# Antibody recognition of the SEP domain of UBX domain-containing protein 2B

This site on the SEP domain of human UBX domain-containing protein 2B poses a problem of mixed chemistry. An acidic loop lies near aliphatic side chains and helices bearing both charges, so a binder must cover nonpolar surface while finding partners for the polar groups it buries.

The target sequence is: DVQILLKLWSNGFSLDDGELRPYNEPTNAQFLESVKRGEIPLELQRLVHGGQVNLDMEDHQDQEYI

The starting antibody Fv is: VH: QVQLQESGAGLVKPSETLSLTCGVAGGSVSSHAWSWIRQPPGKGLEWIGEINRSGSTNYNPSLKSRVTISVDTSKSQFSLKLSSVTAADTAVYYCARLLRYGSLPLYFDYWGQGTLVTVSS VL: DIQMTQSPSILSASVGDRVTITCRASQSIDYDLAWYQQKPGKAPTLVIYDFFRLRSGVPSRFSGTESGTEFTLTISSLQPDDFATYYCQQHYSRPWTFGQGTKLEIK

Modelled complex:
Amino acid sequence: DVQILLKLWSNGFSLDDGELRPYNEPTNAQFLESVKRGEIPLELQRLVHGGQVNLDMEDHQDQEYI
Amino acid sequence: QVQLQESGAGLVKPSETLSLTCGVAGGSVSSHAWSWIRQPPGKGLEWIGEINRSGSTNYNPSLKSRVTISVDTSKSQFSLKLSSVTAADTAVYYCARLLRYGSLPLYFDYWGQGTLVTVSS
Amino acid sequence: DIQMTQSPSILSASVGDRVTITCRASQSIDYDLAWYQQKPGKAPTLVIYDFFRLRSGVPSRFSGTESGTEFTLTISSLQPDDFATYYCQQHYSRPWTFGQGTKLEIK
Repeated sequence: DVQILLKLWSNGFSLDDGELRPYNEPTNAQFLESVKRGEIPLELQRLVHGGQVNLDMEDHQDQEYI
Repeated sequence: QVQLQESGAGLVKPSETLSLTCGVAGGSVSSHAWSWIRQPPGKGLEWIGEINRSGSTNYNPSLKSRVTISVDTSKSQFSLKLSSVTAADTAVYYCARLLRYGSLPLYFDYWGQGTLVTVSS
Repeated sequence: DIQMTQSPSILSASVGDRVTITCRASQSIDYDLAWYQQKPGKAPTLVIYDFFRLRSGVPSRFSGTESGTEFTLTISSLQPDDFATYYCQQHYSRPWTFGQGTKLEIK
């Protein structure tokens, strides 16, 4: 399984060491809607090419992404 | 925020070993995956290899038998050794951070400035 | 090995032009493509990842699209700062491979 950490910030989210993904971008909103439904976003399903994804969340919404 | 700086000899004799070090600042060398990429003068980019957080390595098959990549956490560095060099190994050598989602490698988001290594007698 | 073929090799254009650079993979790479910009004497810098997503700080005039195995980088209104060589890179399977580059010249 591919273990990915989703961090939620006041101004967007990030995946592991990746950069900020702003909430107001439509594909980012779509990503998060999948997560809210308890589903693995299609974007990640495609990246693992039929593998399994374990997506963990951390809430940092009282902080900005630096 | 991560800063990378290549260092090492700029001139290497044929048949000898090319040896480079990449200093890592603004982050932990043990927390990320790292890669070496080279560019012959006037030509494109060639991936040499990578070293993961675990210390495991993957090398370009075209270079595999000649490449060693390693990490020295006490010095906050990772290194490249390329043995038995020829003129074809003359290139600008870049170190870079390999961004990963978990164990899934993606692309190179931070690069050093590059260092030219010339192989000449 | 997955071969990445860019076209054109050299593209000359004027400030304000809309330009496109293409990159074709020798097999399906799903969406596993990144674009880099390299100015003379400098290291490459990541511009687009996941074939379409702009890296933070990259102007909105840059965009990326795909159709099958063909990926396109578009600059909608060319600026002087965009003069550079552009490389695509696949991250579908090792060895990671780059296109041969497209040199964008601005007058």

Residues are numbered sequentially along each chain. Every structure and binding outcome here comes from computation rather than experiment. Each mutant is made from, and compared with, the best design so far.

## The heavy-chain loops and the acidic loop

Taken together, heavy-chain R53Q, L99V and L104I are predicted to strengthen the interaction. In CDR-H3, L104 touches only target L47, whereas I104 also reaches target V2 and V48, suggesting that its branching better suits this nonpolar patch. The smaller V99 stays against target D17 but leaves G18, and neither residue at heavy-chain 53 makes a steady contact. No single substitution can take the credit, and all three are carried forward.

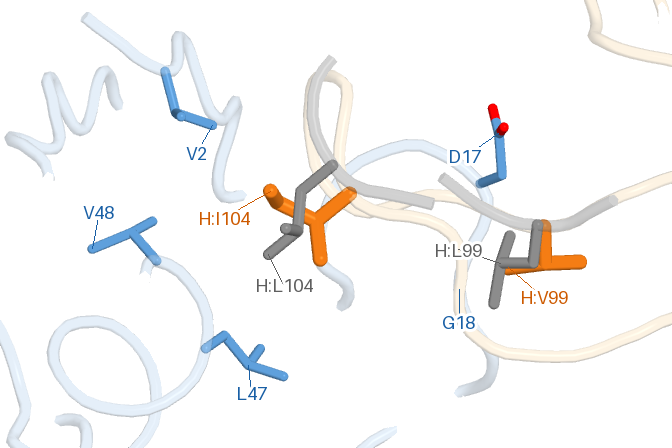
Heavy-chain L104I and L99V are shown with old side chains gray, new ones orange, and target V2, D17, G18, L47 and V48 blue. The close-ups each come from a single predicted structure, whose polar contacts are dashed; a bond that most other predictions lack is treated as absent in the text.

Predicted affinity after heavy-chain V99K and light-chain D32A is greatly reduced. Beforehand, V99 rests on target D17 and D32 grazes target L47 and H49; afterwards, the antibody cannot be placed reliably. Lysine might seem a natural partner for aspartate, but its length may be hard to accommodate. Both substitutions are discarded.

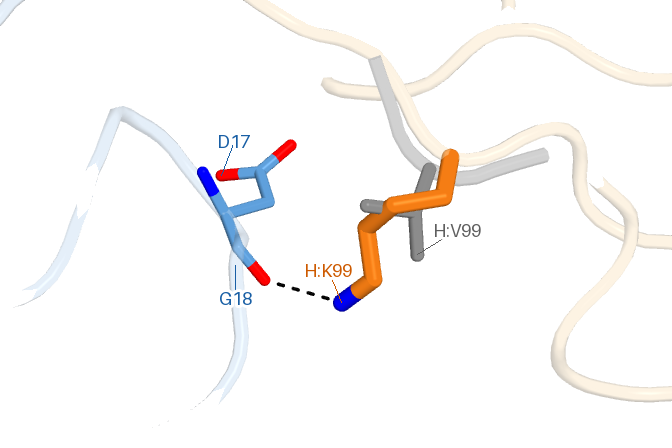
Heavy-chain V99K is shown with target D17 and G18.

If the binder receives heavy-chain Q53R, it is expected to bind more strongly. Neither side chain holds a steady contact in this comparison, although attraction to the acidic target could favor arginine. This reversion is kept, and it implies that the earlier gain came from the CDR-H3 pair.

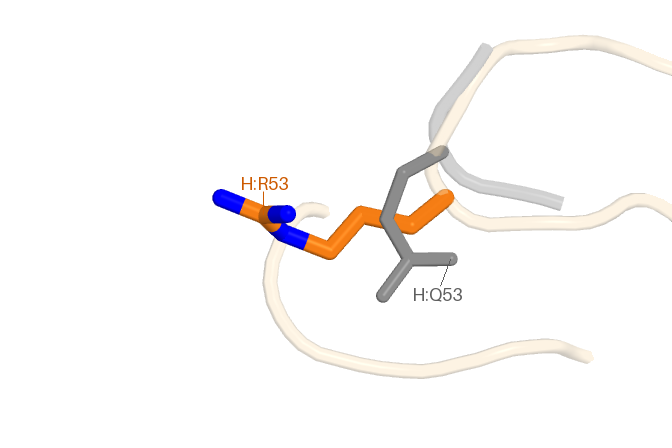
Heavy-chain Q53R is shown, with no target residue near enough to draw.

According to the model, light-chain S56G likely has little effect on binding. Serine and glycine both hydrogen-bond to target E19 through their own backbone, which plausibly makes the hydroxyl dispensable. Serine is retained.

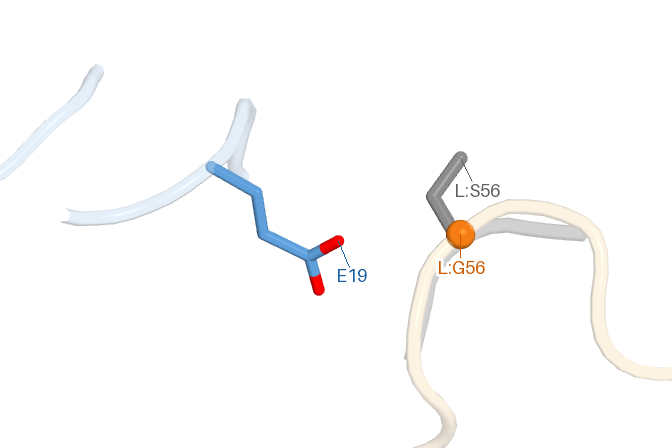
Light-chain S56G is shown with target E19.

The mutant with heavy-chain Y101W and Y107L is predicted to bind far more loosely than the best design so far. Y101 lies against target I4, L15 and L47, while Y107 only brushes target G18 and E19. The larger indole may fit the nonpolar patch poorly, but the mutant has no dependable binding geometry and the substitutions cannot be separated. Both tyrosines stay.

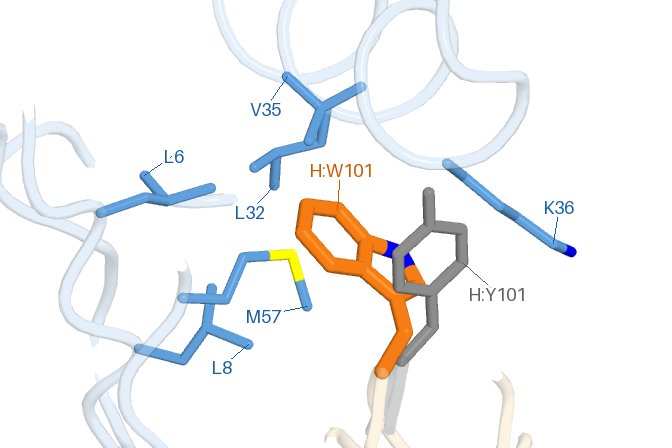
Heavy-chain Y101W is shown near target L6, L8, L32, V35, K36 and M57, with the old binder laid onto the new pose.

## Polar contacts across both chains

The combination of heavy-chain S31H with light-chain Y31F and R53T is predicted to weaken the interaction greatly. Light-chain R53 forms salt bridges with target E25 and E43, hydrogen-bonds to target T27 and N28, and lies against target R21 despite their like charge. The short threonine merely skims R21 and T27. Loss of this network is the likeliest cause, since light-chain F31 preserves the contact with target R46 and heavy-chain 31 remains marginal. None is kept.

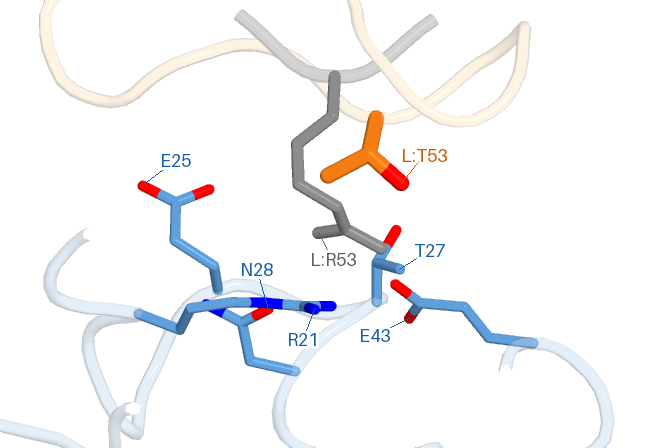
Light-chain R53T is shown with target R21, E25, T27, N28 and E43.

Computed affinity after heavy-chain V99N with light-chain D32L and Y49K falls sharply. Valine's nonpolar contact with target D17 is put at risk, leucine cannot reproduce the hydrogen bond from D32 to target H49, and lysine replaces a framework tyrosine that both touches and hydrogen-bonds to target E19. No trustworthy complex emerges to distinguish these explanations, and the mutant is set aside.

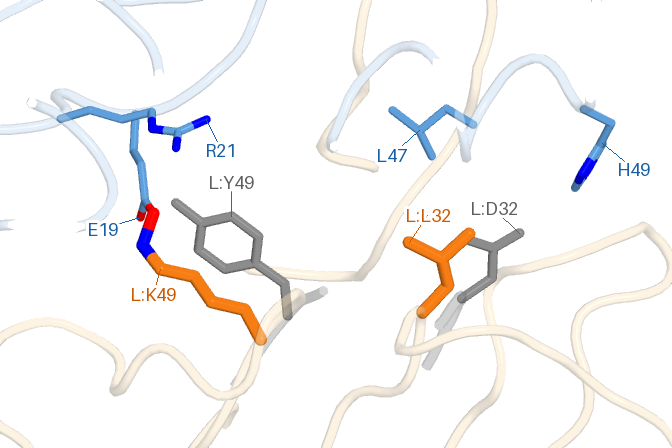
Light-chain Y49K and D32L are shown with target E19, R21, L47 and H49.

If heavy-chain S31H is made alone, the antibody is expected to bind less strongly. Serine's glancing contact with target D17 disappears. Heavy-chain H32 exchanges packing against D17 for a hydrogen bond, and the backbone of heavy-chain R100 loses its hydrogen bonds to that residue. A peripheral substitution thus appears able to unsettle the hold on the acidic loop, and serine stays.

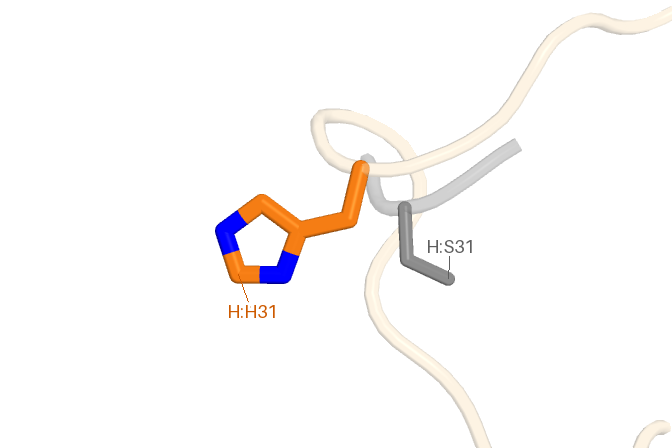
Heavy-chain S31H is shown, with no target residue within drawing distance.

## The light chain, CDR-H3 and the target helices

The model indicates that light-chain Y31K and D50Y together likely enhance binding. D50 places a negative charge beside target E43. Y50 removes that repulsion, lies against target E43 and L47, and hydrogen-bonds to their backbone. K31 trades packing against target R46 for a like-charge approach, but light-chain D30 gains a salt bridge with R46. Light-chain R53 loses its bridge to E43. Tyrosine offers the clearer rationale, though it is not tested alone, and both substitutions are carried forward.

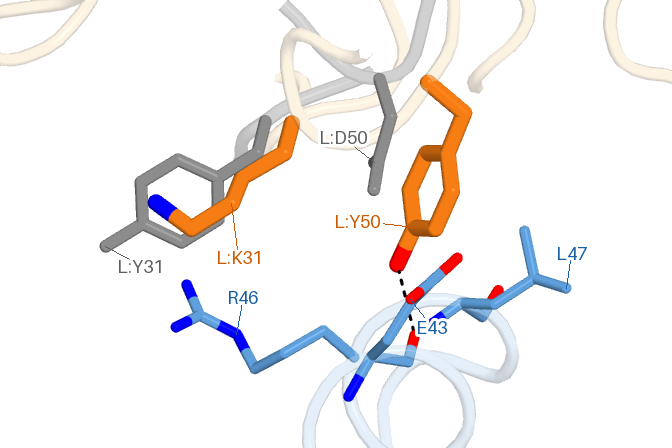
Light-chain D50Y and Y31K are shown with target E43, R46 and L47.

With heavy-chain I104L and light-chain R53W and R55K, modelled binding is far looser. Tryptophan lacks the charged, flexible side chain with which R53 reaches target T27 and N28, and leucine may forfeit the contact of I104 with target V2. R55 scarcely meets target E19. The mutant's placement is too uncertain to confirm either explanation, and it is dropped.

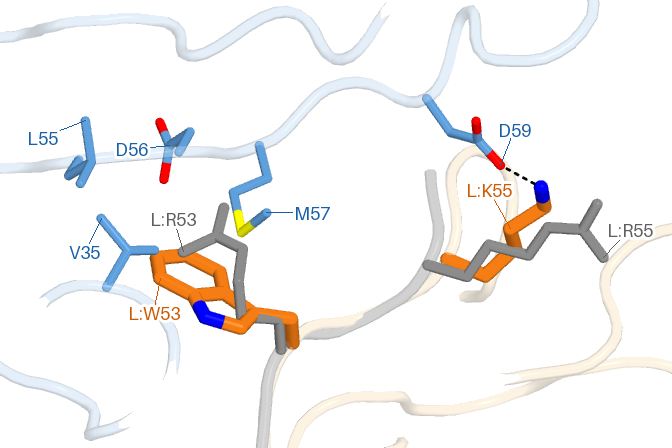
Light-chain R53W and R55K are shown near target V35, L55, D56, M57 and D59, with the old binder laid onto the new pose.

The pairing of heavy-chain I104M and light-chain Y50M greatly weakens the predicted interaction. Both original residues touch target L47, but the mutant sits differently, with M104 against target K36 and M50 loosely near target V35, K36, G38 and M57. Flexible methionines may preserve hydrophobicity without supplying the necessary shape, and neither is adopted.

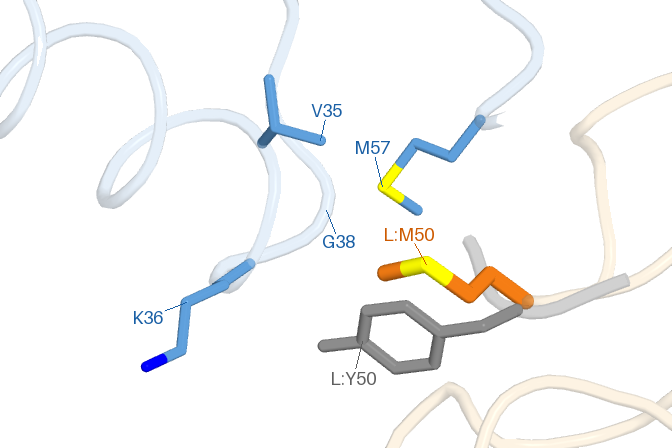
Light-chain Y50M is shown near target V35, K36, G38 and M57, with the old binder laid onto the new pose.

Expected affinity after heavy-chain I104L with light-chain D30G and Y50D is much lower. Leucine keeps target L47 but loses V2, glycine gives up target R46 and H49, and aspartate again confronts target E43. Light-chain Y49 also loses its hold on target E19. These costs probably accumulate, and the best design so far stands.

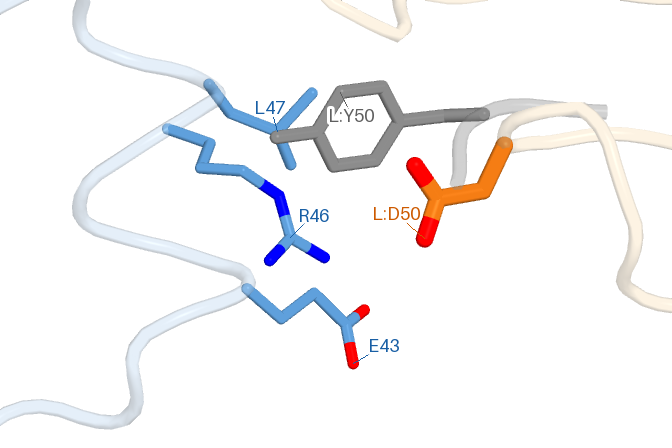
Light-chain Y50D is shown with target E43, R46 and L47.

If heavy-chain V99Q is combined with light-chain R53K and S56H, the antibody is predicted to bind far less strongly. K53 forms a salt bridge with target E43 but loses the hydrogen bonds to target T27 and N28, suggesting that charge alone cannot replace the guanidinium group. Q99 hydrogen-bonds to the backbone of target D17 while heavy-chain R100 loses its bonds to that residue, and H56 touches target L20 instead of bonding to E19. None is retained.

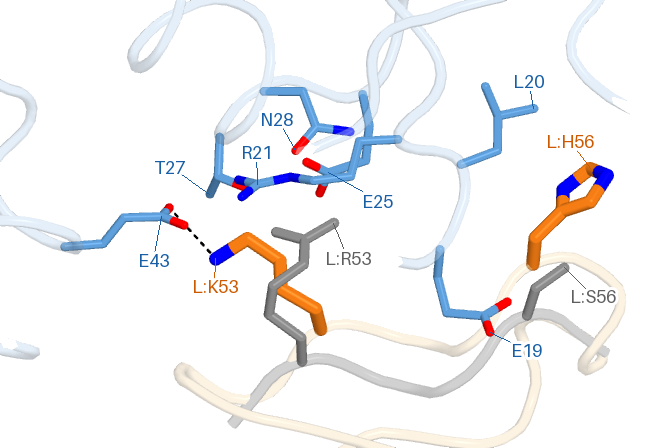
Light-chain R53K and S56H are shown with target E19, L20, R21, E25, T27, N28 and E43.

By the model's account, heavy-chain H32Y with light-chain Y50D and R53T likely diminishes binding severely. Y32 rests on target D17, as histidine does. D50 gains a salt bridge with target R46 but sits beside target E43 without the tyrosine's packing, and T53 makes no lasting contact. The light-chain losses probably dominate, and the mutant is discarded.

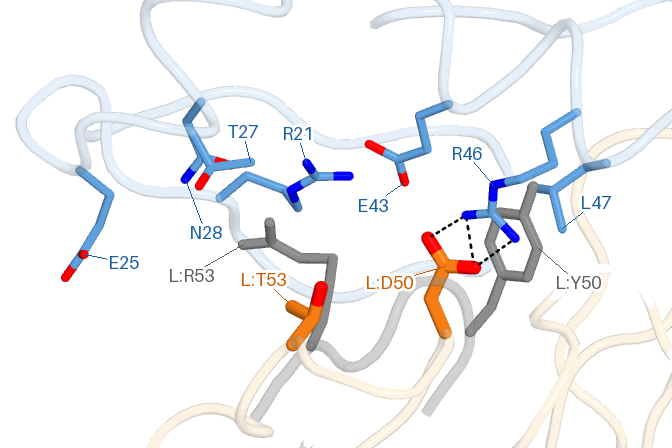
Light-chain Y50D and R53T are shown with target R21, E25, T27, N28, E43, R46 and L47.

## The interface as a whole

The best design overall carries heavy-chain L99V and L104I with light-chain Y31K and D50Y. Its interface is confidently modelled, and its predicted binding is far better than that of the start.

Its sequence is: VH: QVQLQESGAGLVKPSETLSLTCGVAGGSVSSHAWSWIRQPPGKGLEWIGEINRSGSTNYNPSLKSRVTISVDTSKSQFSLKLSSVTAADTAVYYCARLVRYGSIPLYFDYWGQGTLVTVSS VL: DIQMTQSPSILSASVGDRVTITCRASQSIDKDLAWYQQKPGKAPTLVIYYFFRLRSGVPSRFSGTESGTEFTLTISSLQPDDFATYYCQQHYSRPWTFGQGTKLEIK

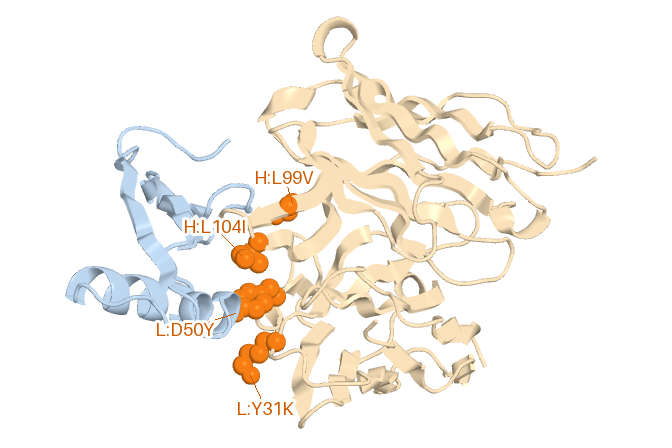
The final complex is shown with the target pale blue, the binder pale orange, and side chains that differ from the start as orange spheres.

At the acidic loop, the predictions favor compact heavy-chain V99 and S31, with the backbone of heavy-chain R100 and G102 bonding to target D17 and D16. They also favor heavy-chain R53, which forms a salt bridge with D17 in the final model. Target E19 is met by the light-chain Y49 side chain and S56 backbone. On the nonpolar patch of target V2, L15 and L47, the preferred partners are aromatic heavy-chain Y101 and β-branched I104.

Along the helices, the predictions favor light-chain tyrosine at 50 and arginine at 53, with light-chain D30 and D32 facing target R46 and H49. They disfavor an acid beside target E43, polar replacements at heavy-chain 99, and every replacement tried at light-chain 53. Most of these preferences are inferred from combined substitutions, but together they suggest that shape and hydrogen-bond geometry matter beyond a simple match of charge or hydrophobicity.